Q: The target is a bacterial DUF4258 domain-containing protein, with this sequence: MDYRLTRHAIEGLGERSIPLQLVEMVLADPEQQFEEDGLMVYQSRFEGTQGKTYLLRVFVNTAVSPARVVTVYRTSKLNKYWR

The starting nanobody, numbered sequentially along its chain, is: QVQLQESGGGLVQAGGSLTLSCAVSGLTFSDYVMGWFRQAPGKEREFVAAILTGPSAAYYTDSVKGRFTISRDNAKNTVFLQMNSLKPEDTAVYYCAALRRGQLLGIYDASKYLYWGQGTQVTVSS

The predicted pose of the binder on its target:
């Protein structure tokens, strides 16, 4: 999938210390993908540096070409967001 | 018990091609990122290529981009490394390795790979 990150998404990666390469890997091979509020969500679990499990959630506007990565965040609340 | 078994190594002249294979058993293959590493005499083991669990998500060290292609056959629990335009600098023992899918941050880091094959020698003569 061809995509670009919005300025908001790029800024969010820096603020949250999320490596761009992790976002790219999740988009290339998501554990789960589904629609939420008009955006596609691509998400996968990963282990952080201290072995704690997080969920990376990547929100993409696929209604444009190239697709736009709008928001990215990680969360430890797997029960809330894991489908 | 997990086993990774490499094959396809050998002696080849510069400019030639080889295909390495790695047969994997004792794990759920679709849960693992598969990688190839190599070690030349007197050097540390270095990353060559990795493929995520999906069929088209592959990553390469710069010196092999455009020459090597990693692929996987999930039905046969096998990962491949097609090596074209081989150079003497590619001479090394090549190792197949498996990384848990959740360890994506460590895809280039040999110390994060949990299972390893015994290695297959590739020798490229000038």
């Amino acid at each position: 999938m061809d995509y670009r990150l919005t300025r908001h998404a790029i800024e969010g990666l820096g603020e949250r210390s999320i490596p761009l390469q992790l976002v790219e890997m999740v988009l290339a091979d998501p554990e789960q993908q589904f629609e939420e509020d008009g955006l596609m969500v691509y998400q996968s679990r990963f282990e952080g540096t201290q072995g704690k499990t997080y969920l990376l959630r990547v929100f993409v506007n696929t209604a444009v070409s190239p697709a736009r990565v709008v928001t990215v965040y990680r969360t430890s609340k797997l029960n809330k967001y894991w489908r | 018990q997990v086993q990774l078994q490499e094959s396809g190594g050998g002696l080849v002249q510069a400019g030639g091609s080889l295909t390495l294979s790695c047969a994997v058993s004792g794990l759920t293959f679709s849960d693992y990122v598969m990688g190839w590493f190599r070690q030349a005499p007197g050097k540390e083991r270095e990353f060559v290529a990795a493929i995520l669990t999906g069929p088209s998500a592959a990553y390469y060290t710069d010196s092999v981009k455009g020459r090597f292609t990693i692929s996987r056959d999930n039905a046969k629990n096998t990962v491949f490394l097609q090596m074209n335009s081989l150079k003497p600098e590619d001479t090394a023992v090549y190792y197949c390795a498996a990384l848990r899918r959740g360890q994506l941050l460590g895809i280039y880091d040999a110390s994060k790979y949990l299972y390893w094959g015994q290695g297959t020698q590739v020798t490229v003569s000038s």

A: All structures and effects here are computed by comparing predicted complexes, and none is measured.

Q: The binder's Thr53, in CDR2, hydrogen-bonds to the target's Asp29 through both backbone and side chain. Is T53R predicted to bind more tightly than the starting design?

A: No, predicted binding is essentially unchanged. Arg53 gains a salt bridge with Asp29 and a hydrogen bond to the target's Pro30 backbone, but the binder's Leu52 and Gly54 each lose a contact, which may cancel the gain. The starting design remains the parent, the best so far.

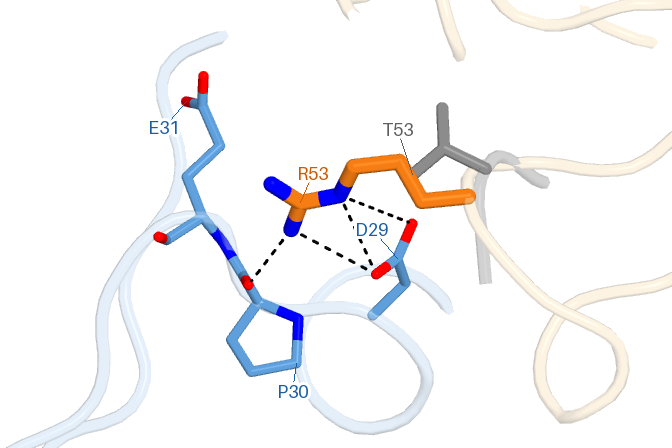
T53R near Asp29, Pro30 and Glu31, with the old side chain gray, the new one orange and target residues blue. In every panel, a dashed line is a polar contact in that particular model; a bond that most other predictions lack is treated as absent in the text.

Q: What happens with L52Y, Q103R and I107F together? The binder's Leu52 touches the target's Met25 and Asp29, while in CDR3, Gln103 hydrogen-bonds to the target's Glu47 and Ile107 touches Met25.

A: Predicted binding deteriorates sharply, with no reliable placement on the target. Two aromatic rings might crowd Met25, but no single replacement can be blamed.

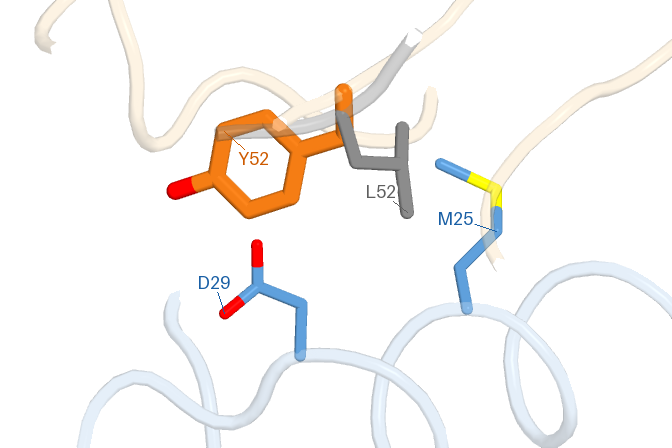
L52Y beside the target's Met25 and Asp29.

Q: The binder's Arg101 forms a salt bridge with the target's Asp29, hydrogen-bonds to the Asp29 and Pro30 backbones, and touches Glu31. Its Gly102 pairs backbone to backbone with Glu47, and its Leu104 rests against Leu22 and Met25. True or false: R101K, G102N and L104E together would cost binding.

A: True, much predicted binding is lost, and the complex becomes uncertain. Glutamate beside a hydrophobic patch is one suspect among three.

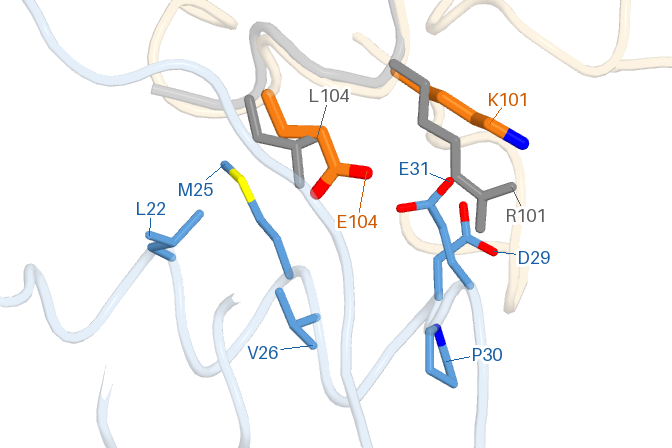
L104E and R101K, overlaid on the parent's pose, near the target's Leu22, Met25 and Asp29.

Q: Judge L52M, G54S and Y59E together: does binding drop? In the binder's CDR2, Leu52 and Tyr59 touch the target's Met25, and the Gly54 backbone hydrogen-bonds to Asp29.

A: Yes, it drops steeply in the prediction, leaving no trustworthy pose. Changing two partners of Met25 may be responsible, though the effects cannot be separated.

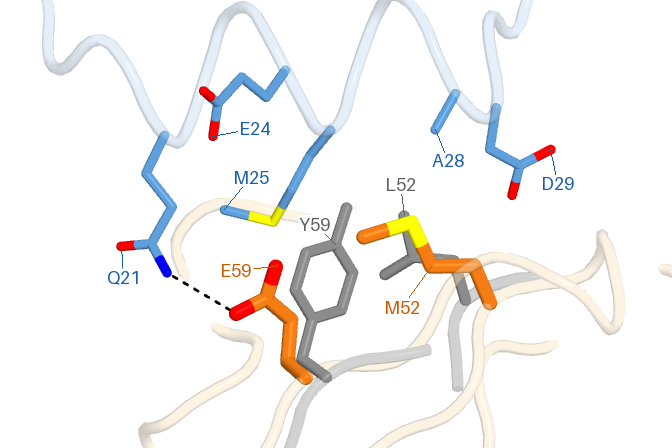
L52M and Y59E near the target's Glu24, Met25 and Asp29.

Q: Does L104D alone, replacing the binder leucine that lies against the target's Leu22 and Met25, tighten binding?

A: No, predicted binding is far weaker, with no dependable docking. Aspartate is short and charged, so it probably cannot cover these hydrophobic side chains and is costly to bury.

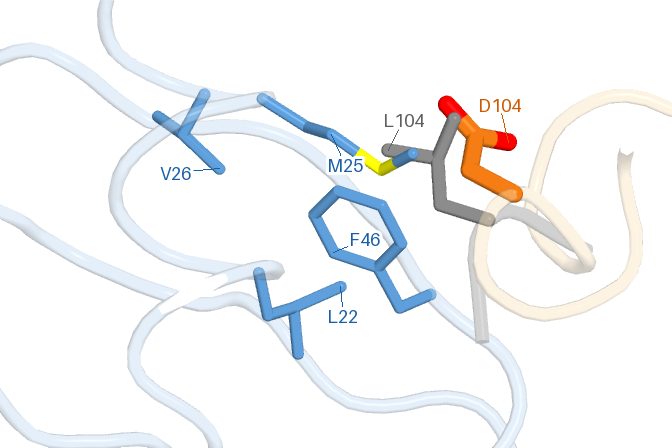
L104D near the target's Leu22, Met25, Val26 and Phe46.

Q: What happens with R101M, G102N and I107V, at the binder's contacts with the target's Asp29, Glu47 and Met25, respectively?

A: Binding probably deteriorates a great deal, and the prediction settles on no clear arrangement. Methionine cannot form the salt bridge, although the other replacements may also contribute.

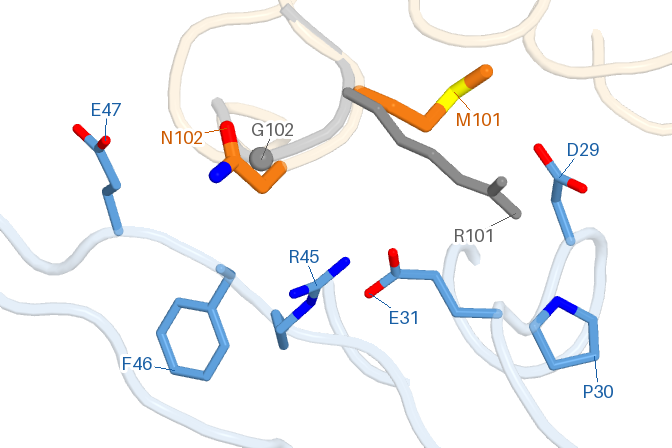
R101M and G102N, overlaid on the parent's pose, near the target's Asp29, Glu31 and Glu47.

Q: True or false: R101Q alone, replacing the binder's salt-bridge partner for the target's Asp29, would cost binding.

A: True, the predicted loss is large and the pose unresolved. Glutamine can donate hydrogen bonds but is neutral and shorter, which suggests that charge or reach matters at this acidic loop.

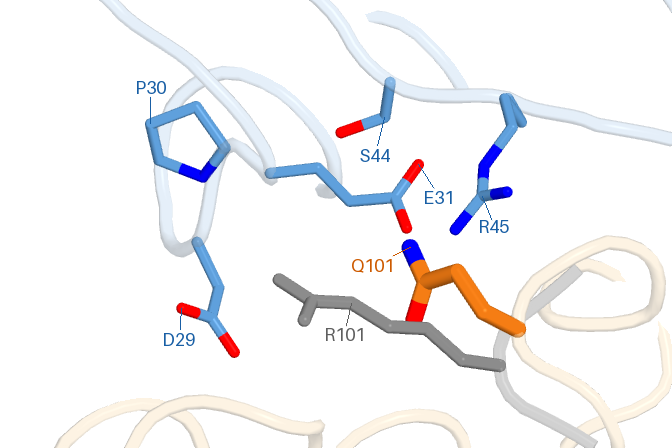
R101Q near the target's Asp29, Pro30 and Glu31.

Q: The binder's Tyr59 leans on the target's Met25. Judge Y59L: does binding drop?

A: Yes, predicted binding falls heavily, and no convincing complex emerges. Leucine is still hydrophobic, so the reach or flat face of the ring may be what suits methionine.

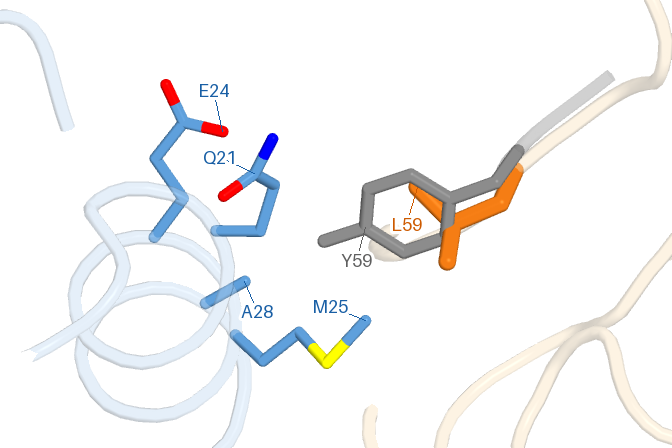
Y59L near the target's Gln21, Glu24, Met25 and Ala28.

Q: The binder's Leu105 touches the target's Leu22 and Phe46, its Arg101 pairs with Asp29, and its Ile107 meets Met25. Do R101H, L105F and I107L together tighten binding?

A: No, modelled binding is much weaker, without a credible pose. Histidine is mostly neutral and may fail Asp29 as glutamine seems to, but the reshaped hydrophobic contacts could matter too.

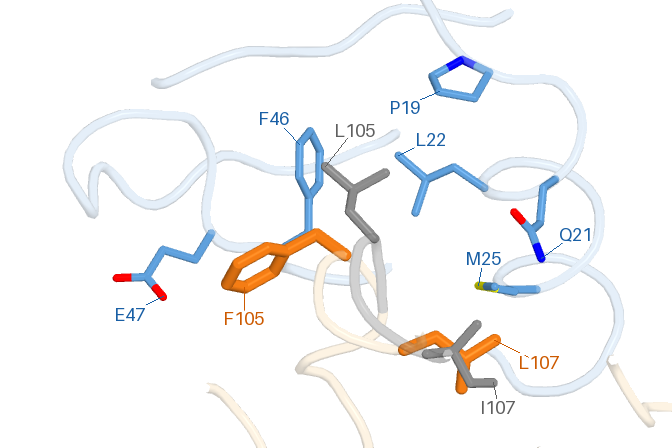
L105F and I107L near the target's Leu22, Met25 and Phe46.

Q: What happens with L105H alone, where the binder's leucine sits against the target's Leu22 and Phe46?

A: Predicted binding deteriorates greatly, and the binder's placement is uncertain. A rigid, polar ring is plausibly a poor match for these nonpolar neighbours.

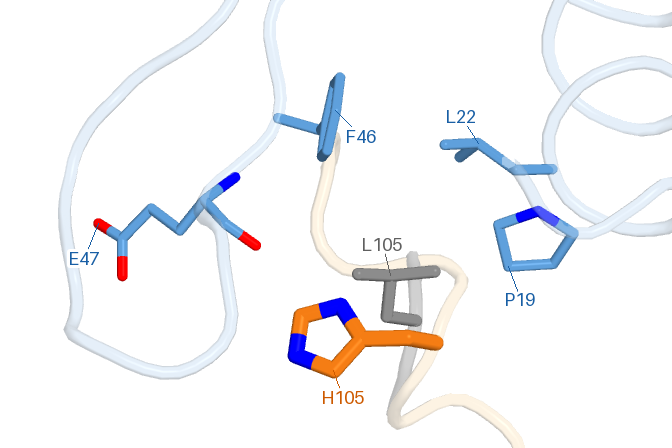
L105H, overlaid on the parent's pose, near the target's Pro19, Leu22 and Phe46.

Q: The binder's Thr53 and Arg101 both hold the target's Asp29, and its Ile107 touches Met25. True or false: T53S, R101Y and I107T together would cost binding.

A: True, a great deal is lost in the prediction, which yields no reliable complex. Removing the positive charge and making position 107 polar are both possible causes.

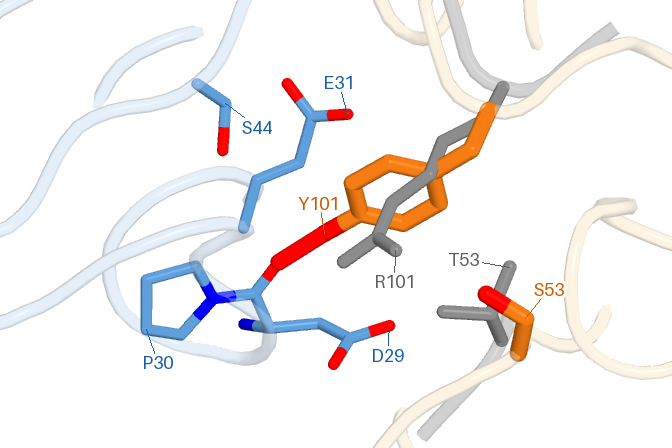
R101Y and T53S near the target's Asp29, Pro30 and Glu31.

Q: The binder's Gly54 contacts the target's Asp29 through a backbone hydrogen bond. Judge G54K: does binding drop?

A: No, predicted binding climbs substantially. Lys54 keeps that bond and lays its side chain against Asp29. The added contact and a positive charge near an acidic loop may both help, although no salt bridge appears. G54K is carried forward as the new parent.

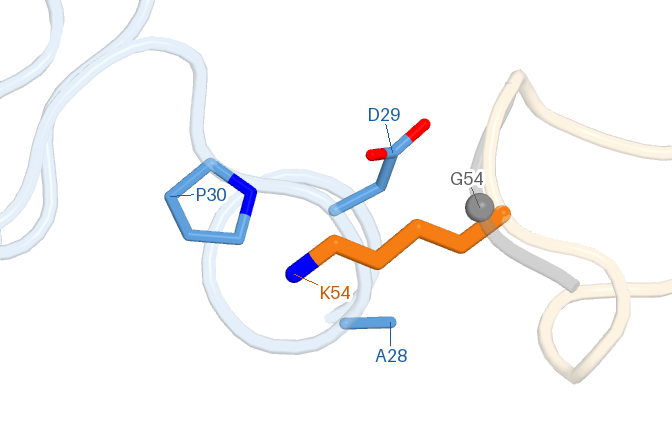
G54K beside the target's Ala28, Asp29 and Pro30.

Q: Does I107W, replacing the binder isoleucine that touches the target's Met25, bind more tightly than this parent?

A: No, predicted binding is far weaker and the pose undetermined. Tryptophan may be too bulky where several binder side chains already gather around Met25.

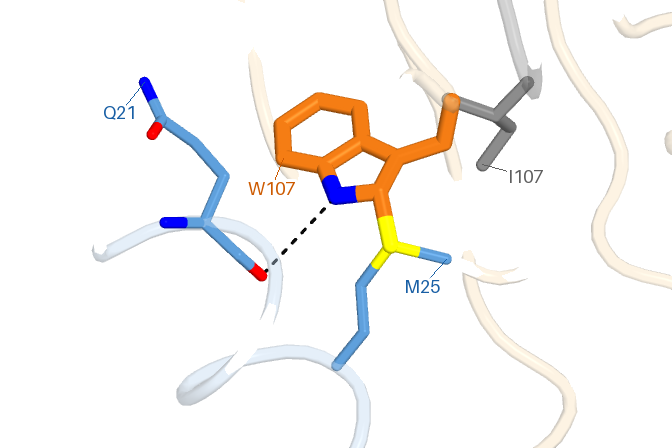
I107W near the target's Gln21 and Met25.

Q: What happens with L104R, at the binder leucine touching the target's Leu22 and Met25?

A: Binding probably improves. Arg104 keeps both contacts and hydrogen-bonds to the target's Ser44 and the Arg45 backbone. Elsewhere, the binder's Arg100 gains a salt bridge with Glu47, its Leu105 trades Phe46 for Gln21, and its Tyr108 lets go of Gln21. Unlike aspartate, arginine seems long enough to cover the hydrophobic patch while its charged tip reaches polar partners. L104R joins G54K in the parent.

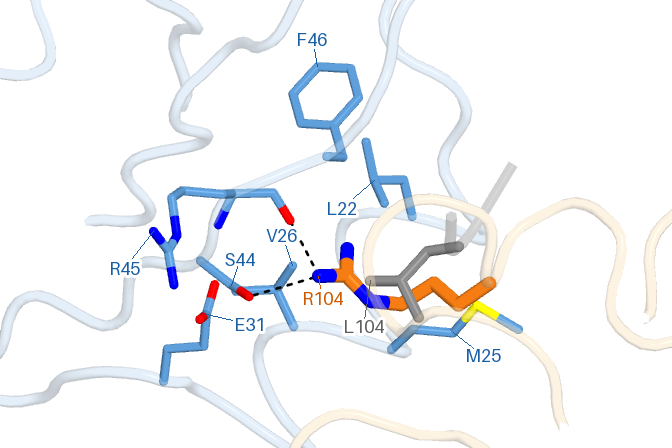
L104R near the target's Leu22, Met25, Ser44 and Arg45.

Q: The binder's Gln103 lies against the target's Glu47 and hydrogen-bonds to it. True or false: Q103A would cost binding.

A: False, predicted binding is retained. Ala103 hardly reaches Glu47, so the glutamine's contact appears dispensable, perhaps because other binder residues also hold Glu47. The parent keeps Gln103.

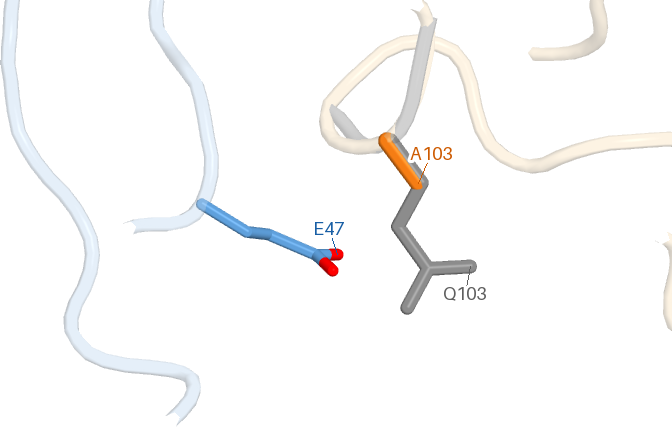
Q103A beside the target's Glu47.

Q: The binder's Leu52 touches the target's Met25 and Asp29. Judge L52W: does binding drop?

A: Yes, the predicted drop is severe, with no well-defined complex. There is probably too little room for a large ring, consistent with the earlier variant containing L52Y.

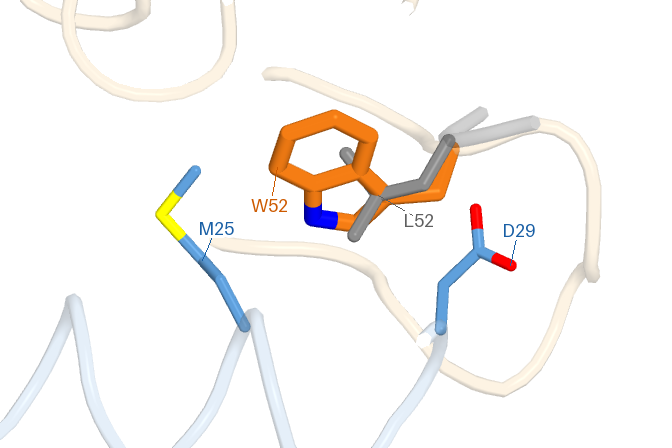
L52W beside the target's Met25 and Asp29.

Q: The binder's Arg100 forms a salt bridge with the target's Glu47, its Gly102 bonds to the Glu47 backbone, and its Asp109 has no consistent target contact. Do R100K, G102V and D109E together tighten binding?

A: Yes, this variant is predicted to bind more tightly. Val102 keeps the backbone bond and nestles against the target's Arg45, Phe46 and Glu47, while neither Lys100 nor Glu109 makes lasting contact. Valine suits strand-like pairing and could explain the gain, but its effect is not isolated. All three enter the parent.

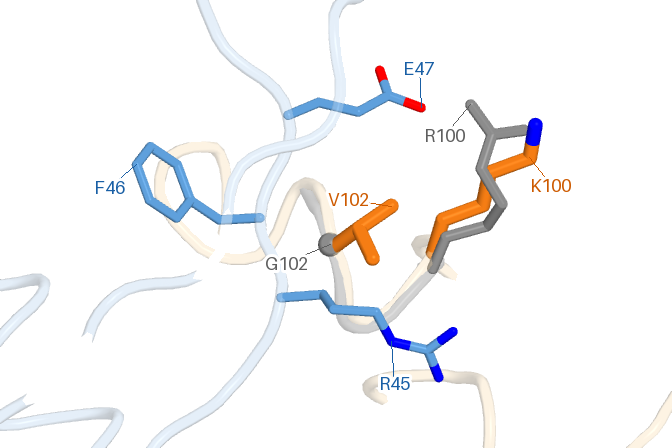
G102V and R100K near the target's Arg45, Phe46 and Glu47.

Q: What happens with R101K alone? The binder's Arg101 now holds the target's Asp29 by a salt bridge and a hydrogen bond to its backbone, and touches Glu31.

A: Binding probably stays level. Lys101 keeps both links to Asp29 and loses the Glu31 contact, suggesting that a long, positive side chain suffices. The earlier loss with R101K may therefore stem from its companion replacements, though that parent differs. Arg101 stays.

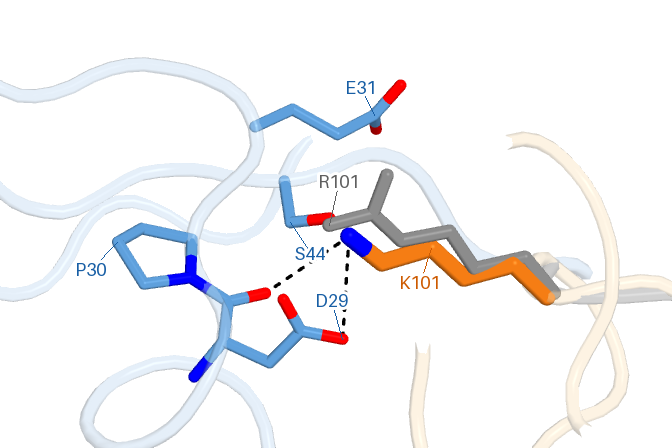
R101K near the target's Asp29, Pro30 and Glu31.

Q: The binder's Val102 rests on the target's Arg45, Phe46 and Glu47. True or false: V102F would cost binding.

A: True, much predicted binding is lost. Phe102 keeps the same contacts, including the backbone bond, so these do not explain the loss. The binder's Arg104, however, gives up the Arg45 backbone for Val26 and Asp29, hinting that the ring displaces it. Val102 stays.

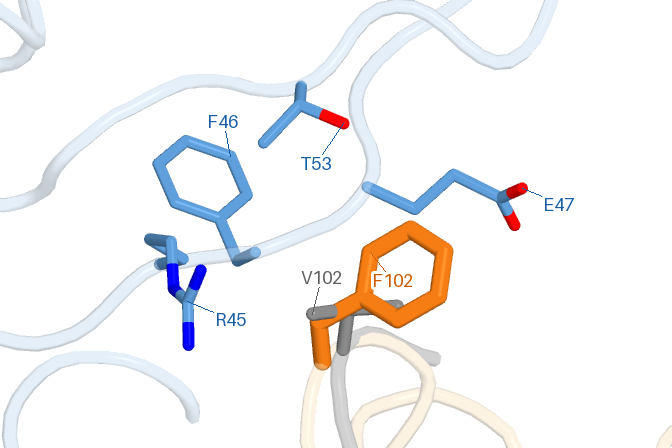
V102F near the target's Arg45, Phe46 and Glu47.

Q: Which design is best overall?

A: The one carrying G54K, R100K, G102V, L104R and D109E, predicted to bind far better than the start: QVQLQESGGGLVQAGGSLTLSCAVSGLTFSDYVMGWFRQAPGKEREFVAAILTKPSAAYYTDSVKGRFTISRDNAKNTVFLQMNSLKPEDTAVYYCAALKRVQRLGIYEASKYLYWGQGTQVTVSS

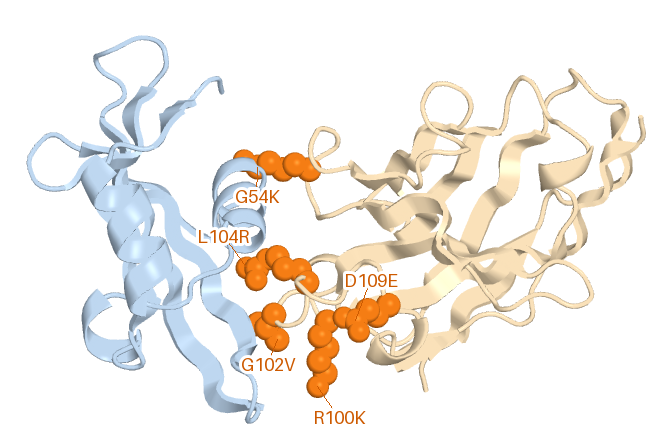
The final complex, with the target pale blue, the binder pale orange and side chains that differ from the start as orange spheres.

Q: What does this target want from a binder?

A: The predictions favor engaging three patches. At the target's Asp29 loop, they favor arginine or lysine at binder position 101, hydrogen bonding from position 53, and lysine at 54.

On the helix bearing the target's Leu22 and Met25, they favor the binder's Leu52, Tyr59, Leu105 and Ile107, with Arg104 stretching across to the target's Ser44 and Arg45.

Along the target's strand from Arg45 to Glu47, they favor backbone pairing from a compact residue at binder position 102, valine in the best design, while the side chain at 103 matters little.

They disfavor neutral replacements at binder position 101, acidic ones at 104, leucine at 59, histidine at 105, and bulky rings at 52, 102 and 107.